Side-chain variation in a minibinder against a bacterial Mrr domain protein

The target was a bacterial type IV restriction endonuclease Mrr domain-containing protein, possibly one domain of it, with this sequence: MRHPNQFKVNDAWIAFRLNDAPIITEQNGDFDCIALMDAASCYILGMEMYSSRATGPSAQESRRLLLQGQGREGKLPQRLFVAEGYVAGAMYQEAARLNIEVITVSEDELLVFIGDARDGFKERFGRTQ

The starting design was a 63-residue minibinder: SYEEMLERISEELRYLFRRLRRASSARSIHSLLSNILTVWNAFLDHERYGDSSGFEEYMRKNR

The predicted pose of the binder on its target:
């Protein structure tokens, strides 16, 4: 079982989809929002949007997300946790290029880290859909 | 008060998400995502510690 108090800042990051339902835009189609979080602080380190039709963020979107975290924190983590069933092939490749070990875990195991962020997003964005 | 600040942060997040849905350019989307990130972390500070200083700084810079 994993908990934020078992990590130091920048030991590990978490990449997760912030939205439950696709984000519907007026002119640009449907999108998902992927967020990057530090496992210790649970602060958000980066956000990117990608088409809901894609199986996950593109190489460019994945690179921008990791670089947002690097720019914010001044370093990269040793590990990146990703939920099972979330397909992020380009993310795995970009993390590997940066010497970040990708660890796939169940979404339930991540809820202690990401639950507040997802609940807060659902409350604030879902009410305006 | 705590409740008043929570509502102010929540209103700013809702405003930013509304703008995100209307955004028509990559530059606007990235700027909005950056602001959403900042306000979201300020929301976490307020929720967990009662600390609104990050949100006040954001509002000062963006008003």

The site combined a target strand (Leu45 to Met49), the loop leading into it (Ser41 to Ile44), a second loop (Ile23 to Asn28) and a helix bearing Phe121, Arg124 and Phe125. The binder's first helix lay against that target helix and reached the second loop, while its second helix followed the strand and adjoining loop. All structures and binding outcomes described here were computed predictions, not measurements. Each round mutated the best design so far, called the parent.

Round 1 introduced His30Arg and Leu44Phe into the binder's second helix. Relative to the starting design, the pair was predicted to favor complex formation, and both were carried forward. Leu44 had rested on target Tyr43, whereas the larger Phe44 also covered Cys42. His30 had only grazed the target, but Arg30 lay against its Arg64 despite their shared positive charge. Added packing at either position could have explained the gain.

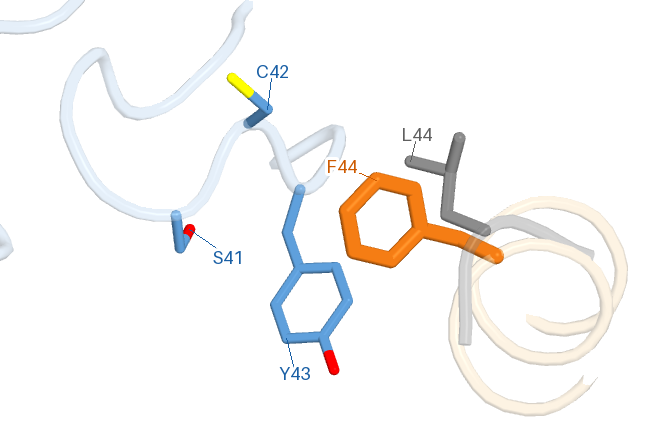
Binder Leu44Phe near target Ser41, Cys42 and Tyr43, with the old side chain gray, the new one orange and target residues blue. Dashes in these pictures mark polar contacts in a single prediction; the discussion ignores those that don't recur across predictions.

In round 2, once Asn41Val was introduced into the second helix, the modelled interaction weakened greatly. Asn41 had packed against target Tyr43 and Ile44 and hydrogen-bonded to the Ile44 backbone. Valine, whose side chain cannot form such a bond, merely brushed target Ile44 and Arg72. The amide therefore appeared to anchor the helix to this loop.

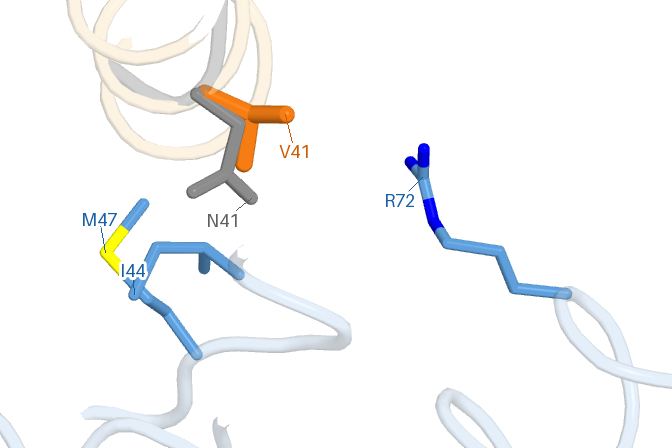
Binder Asn41Val near target Ile44, Met47 and Arg72, with the old binder superimposed on the new pose.

Round 3 combined Arg21His, near the end of the first helix, with Arg30Glu. The effect on predicted binding was strongly negative. His21 kept the backbone hydrogen bond to target Glu26 and added a bond to the Ile24 backbone, but gave up arginine's packing against Phe125. Glu30 made no lasting contact, although its charge might have seemed suited to target Arg64. Either loss could have contributed.

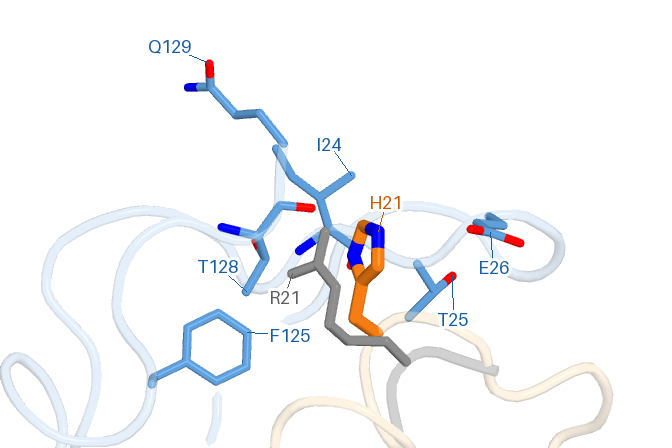
Binder Arg21His near target Ile24, Glu26 and Phe125.

Round 4 tested Asp45Val in the second helix. Compared with the parent, it was predicted to disfavor complex formation. Both side chains packed against target Tyr43, but only aspartate hydrogen-bonded to it, suggesting that a polar partner for the tyrosine mattered here.

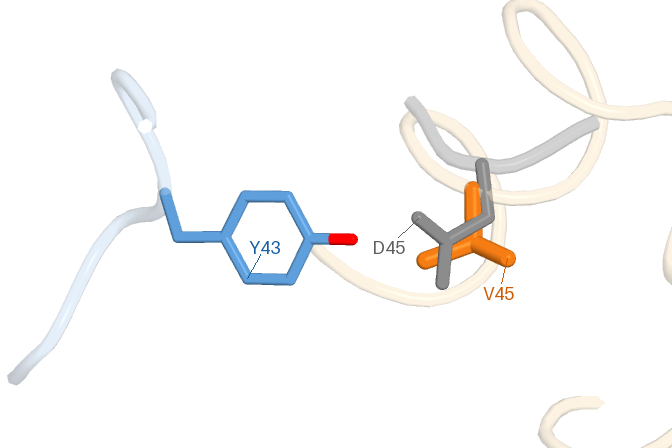
Binder Asp45Val beside target Tyr43.

With Phe17Trp and Arg30Lys in round 5, the computed interaction weakened. From the first helix, Phe17 had contacted target Phe121, Arg124 and Phe125. The bulkier tryptophan kept both aromatic partners but exchanged Arg124 for Ile23. Lys30 retained a positive charge without retaining the packing on target Arg64, so neither conservative mutation reproduced the original contacts.

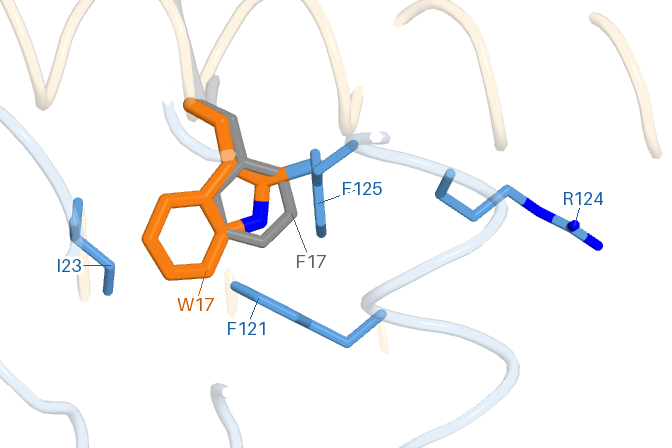
Binder Phe17Trp among target Ile23, Phe121, Arg124 and Phe125.

Round 6 paired Arg21Lys with Phe44Trp, and the expected effect on binding was negative. Lys21 preserved the backbone bond to target Glu26 but no longer rested on Phe125. Trp44 stayed on target Tyr43 while trading Cys42 for Asp116, an acidic neighbor perhaps less suited to a large ring. The two effects could not be separated.

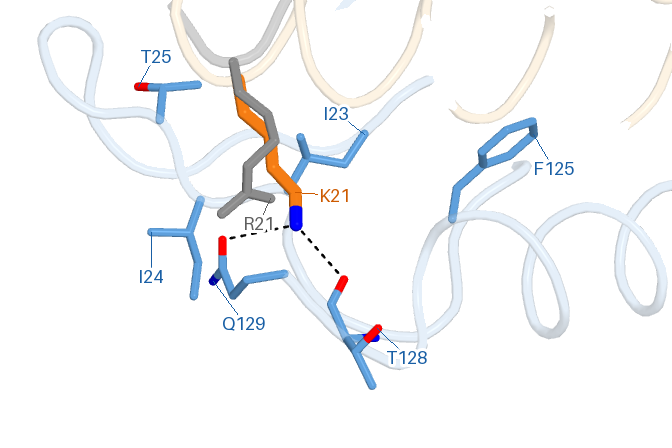
Binder Arg21Lys near target Ile23, Thr25 and Phe125.

Round 7 placed Phe43Leu in the second helix. Relative to the parent, it favored the modelled complex and was carried forward. Leucine packed against target Arg124 as phenylalanine had, and binder Glu47 now formed a salt bridge with that arginine. The smaller side chain may have left room for the charged groups to meet.

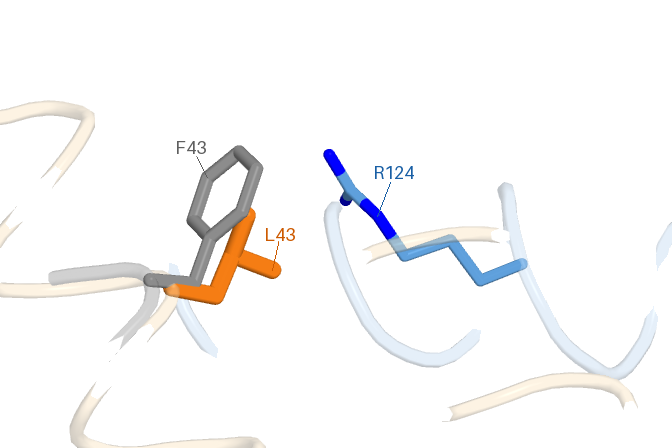
Binder Phe43Leu beside target Arg124.

When Arg21Asn was introduced alone in round 8, the predicted interaction weakened. The short, polar asparagine only skimmed target residues Ile23 to Glu26, losing both the Glu26 backbone bond and the Phe125 packing. Arginine's hydrocarbon stem had probably supplied a nonpolar surface that asparagine could not.

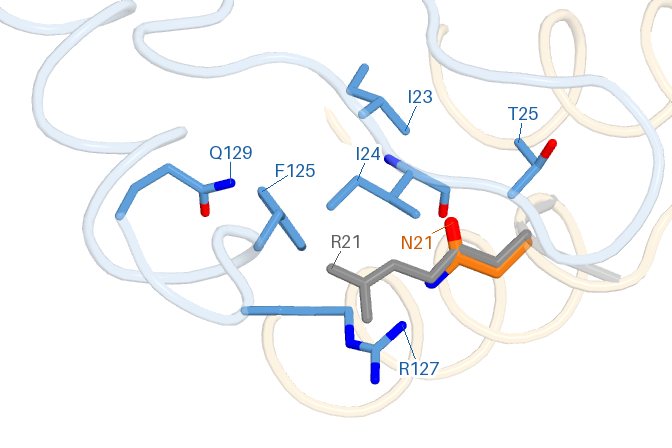
Binder Arg21Asn near target Ile23, Ile24, Thr25 and Phe125.

Round 9 joined Phe17Val to Glu47Gln, with a negative effect on computed binding. Val17 still reached target Phe125 but fell short of Phe121. On the second helix, neutral Gln47 lost the salt bridge to target Arg124. Reduced hydrophobic coverage and the missing charge pair were both plausible causes.

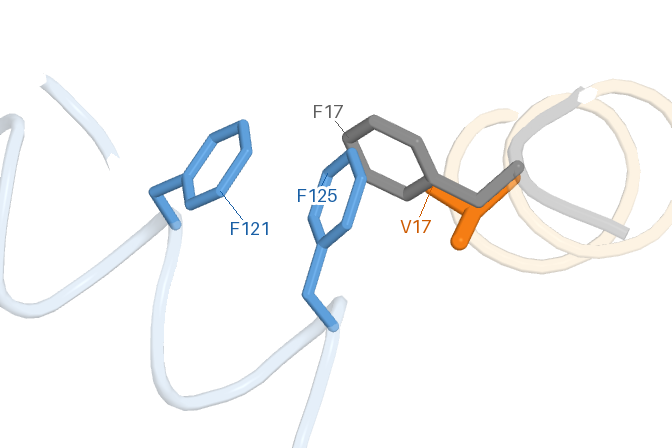
Binder Phe17Val beside target Phe121 and Phe125.

Round 10 tested Arg21Gly with Arg48His. Against the parent, the pair was expected to disfavor complex formation. Position 48, in the second helix, had no stable target contact in either design. Gly21 kept the backbone bond to target Glu26 but had no side chain to lay on Phe125, and glycine also tends to destabilize helices. Position 21 was thus a plausible source of the loss, though it was not isolated.

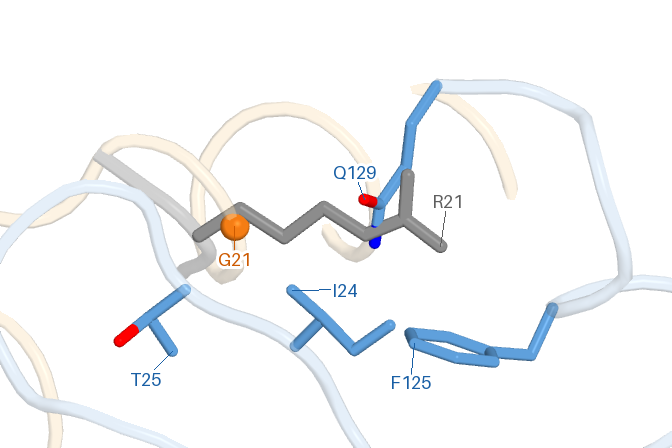
Binder Arg21Gly near target Ile24, Thr25 and Phe125.

Once Arg21Gln and Leu43Phe were introduced in round 11, the modelled interaction weakened. Gln21, like histidine earlier, bonded to the backbone of target Ile24 but left Phe125. Restoring Phe43 reversed round 7, and the salt bridge from binder Glu47 to target Arg124 disappeared. That reversal alone might have accounted for the result.

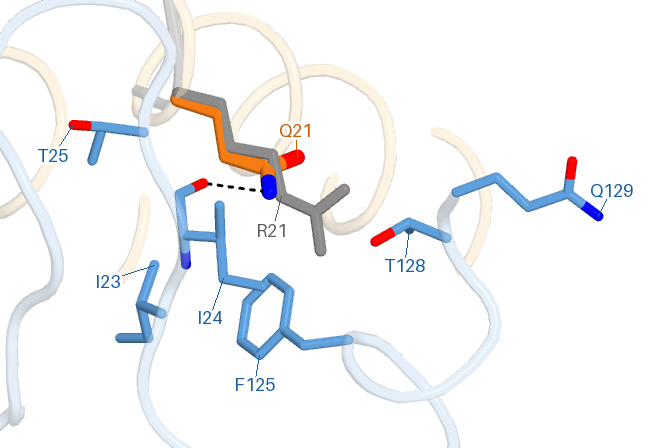
Binder Arg21Gln near target Ile24, Thr25 and Phe125.

In round 12, the effect of Leu20Ile on predicted binding was essentially neutral, and the parent was retained. Both isomers packed from the first helix against target Met49, which apparently tolerated either branching pattern.

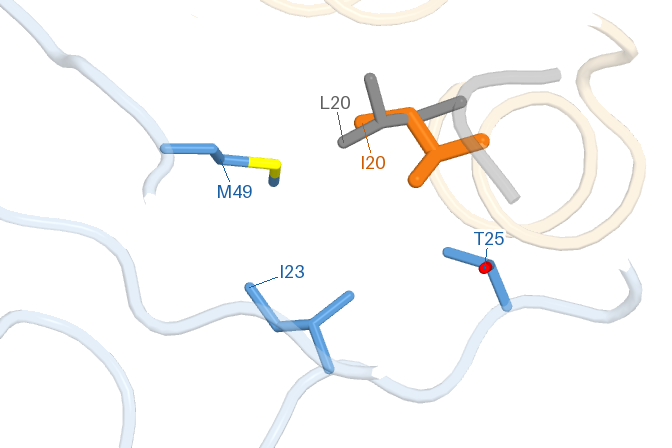
Binder Leu20Ile near target Ile23, Thr25 and Met49.

Round 13 placed Ile36His and Asn41Asp in the second helix. Relative to the parent, they were predicted to disfavor complex formation strongly. His36 kept contact with target Met47 and reached Phe125, while binder Arg21 lost its hold on that ring. Asp41 formed a salt bridge with target Arg72 in place of the Tyr43 packing and Ile44 backbone bond. Aspartate lacks asparagine's side-chain hydrogen-bond donor, so the result was consistent with round 2, although a polar histidine among hydrophobic residues may also have been costly.

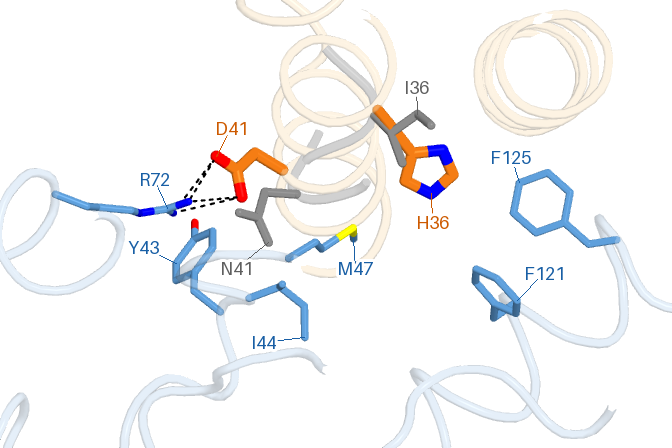
Binder Asn41Asp and Ile36His near target Tyr43, Ile44, Met47, Arg72 and Phe125.

With Arg30Glu and Ile36Trp in round 14, the computed interaction weakened greatly. Glu30 again failed to engage target Arg64. Ile36 had touched only target Met47, whereas Trp36 also reached Phe121 and Phe125, and binder Arg21 again lost its Phe125 contact. The indole may have crowded this region, but Arg30Glu had also been present in the large decline of round 3.

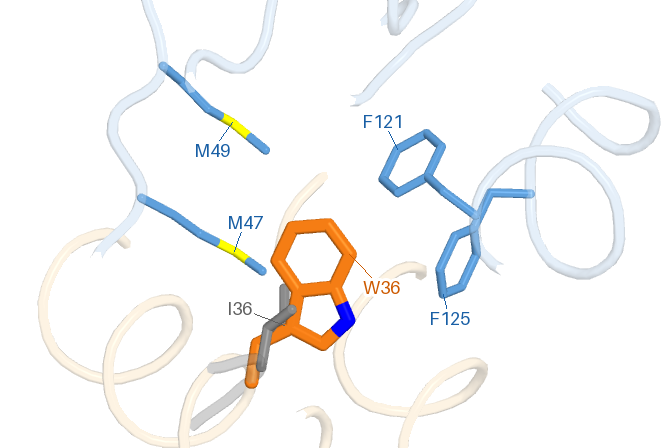
Binder Ile36Trp among target Met47, Met49, Phe121 and Phe125.

Round 15 combined Arg21Val with Leu37Val. The effect on predicted binding was positive, and both entered the parent. Unlike the other replacements at position 21, valine preserved both the backbone bond to target Glu26 and the packing on Phe125, suggesting that nonpolar contact mattered more than charge. On the second helix, Val37 kept target Ile44 and Gly46 and exchanged Leu45 for Met47 and Arg72, while binder Thr38 gained a hydrogen bond to Arg72. Neither valine was tested alone.

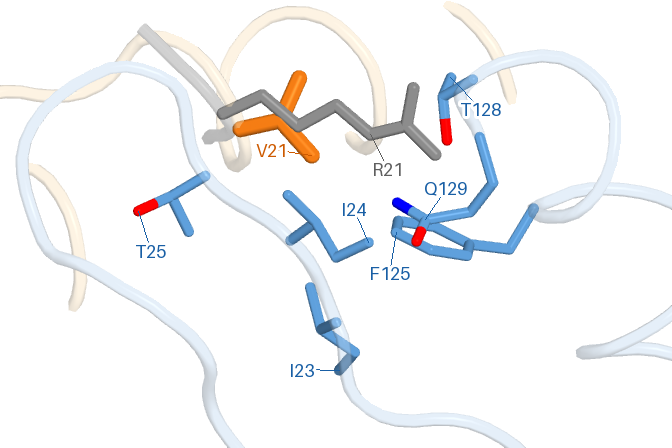
Binder Arg21Val near target Ile23, Thr25 and Phe125.

Round 16 tested Arg18Thr in the first helix. Compared with the parent, it left predicted complex formation about the same and was not kept. Arg18 had rested on target Thr128, which threonine scarcely reached, so this contact seemed to contribute little.

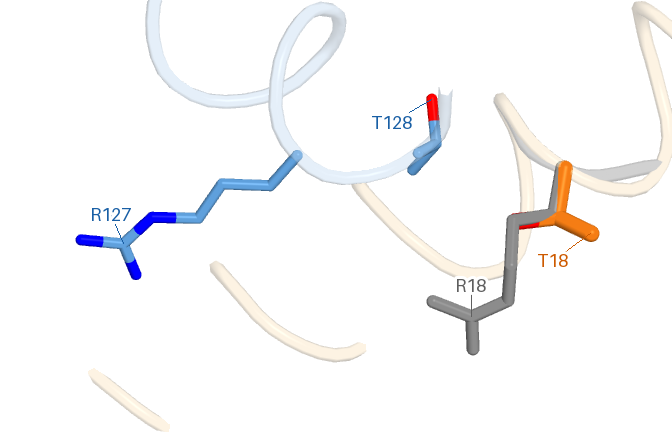
Binder Arg18Thr near target Arg127 and Thr128.

After Tyr49Leu was introduced into the second helix in round 17, the modelled interaction persisted largely unaltered, and the parent stood. Tyr49 had only brushed target Tyr43, and leucine made no lasting contact. Binder Arg48 gained a hydrogen bond to Tyr43 without evident benefit.

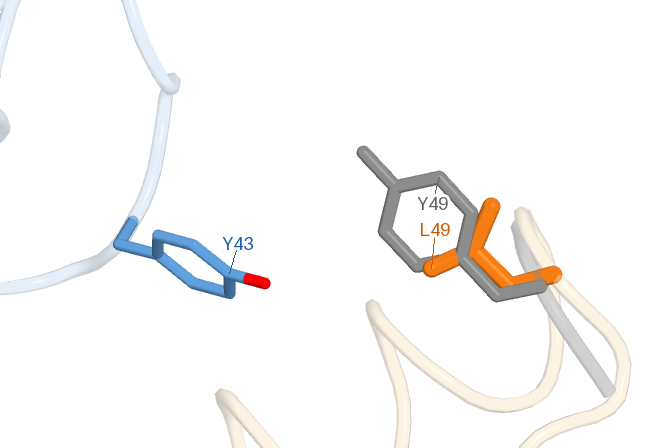
Binder Tyr49Leu near target Tyr43.

The best design overall was that of round 15, carrying Arg21Val, His30Arg, Leu37Val, Phe43Leu and Leu44Phe. It ranked far above the starting design in predicted binding, and its interface was modelled with confidence. Its sequence was: SYEEMLERISEELRYLFRRLVRASSARSIRSLLSNIVTVWNALFDHERYGDSSGFEEYMRKNR

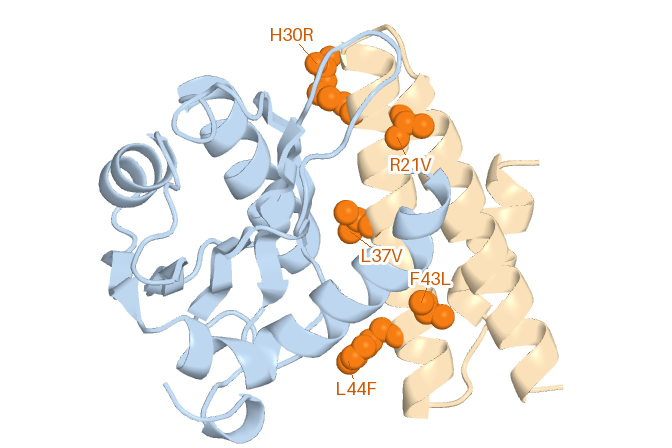
The final complex, with the target pale blue, the binder pale orange and side chains differing from the start shown as orange spheres.

Taken together, the predictions favored a closely fitted hydrophobic face supported by specific hydrogen bonds. On the binder's first helix, they favored phenylalanine at 17 against target Phe121 and Phe125, and a residue at 21, such as valine or arginine, that packed on Phe125 while its backbone bonded to Glu26. On the second helix, single mutations supported asparagine at 41 for the target Ile44 backbone, aspartate at 45 for target Tyr43, and leucine at 43 beside target Arg124. The salt bridge from binder Glu47 was a less certain asset, since it was not among the final design's contacts.

Paired mutations gave more tentative support to binder Arg30 against target Arg64, Phe44 over target Cys42 and Tyr43, and compact aliphatic residues at 36 and 37 along the target strand. Binder positions 18, 20 and 49 tolerated the replacements tried. The predictions disfavored designs that removed the hydrogen bonds at 41 or 45, withdrew position 21 from target Phe125, placed a ring at 36 or put glutamate at 30, even when new contacts appeared elsewhere.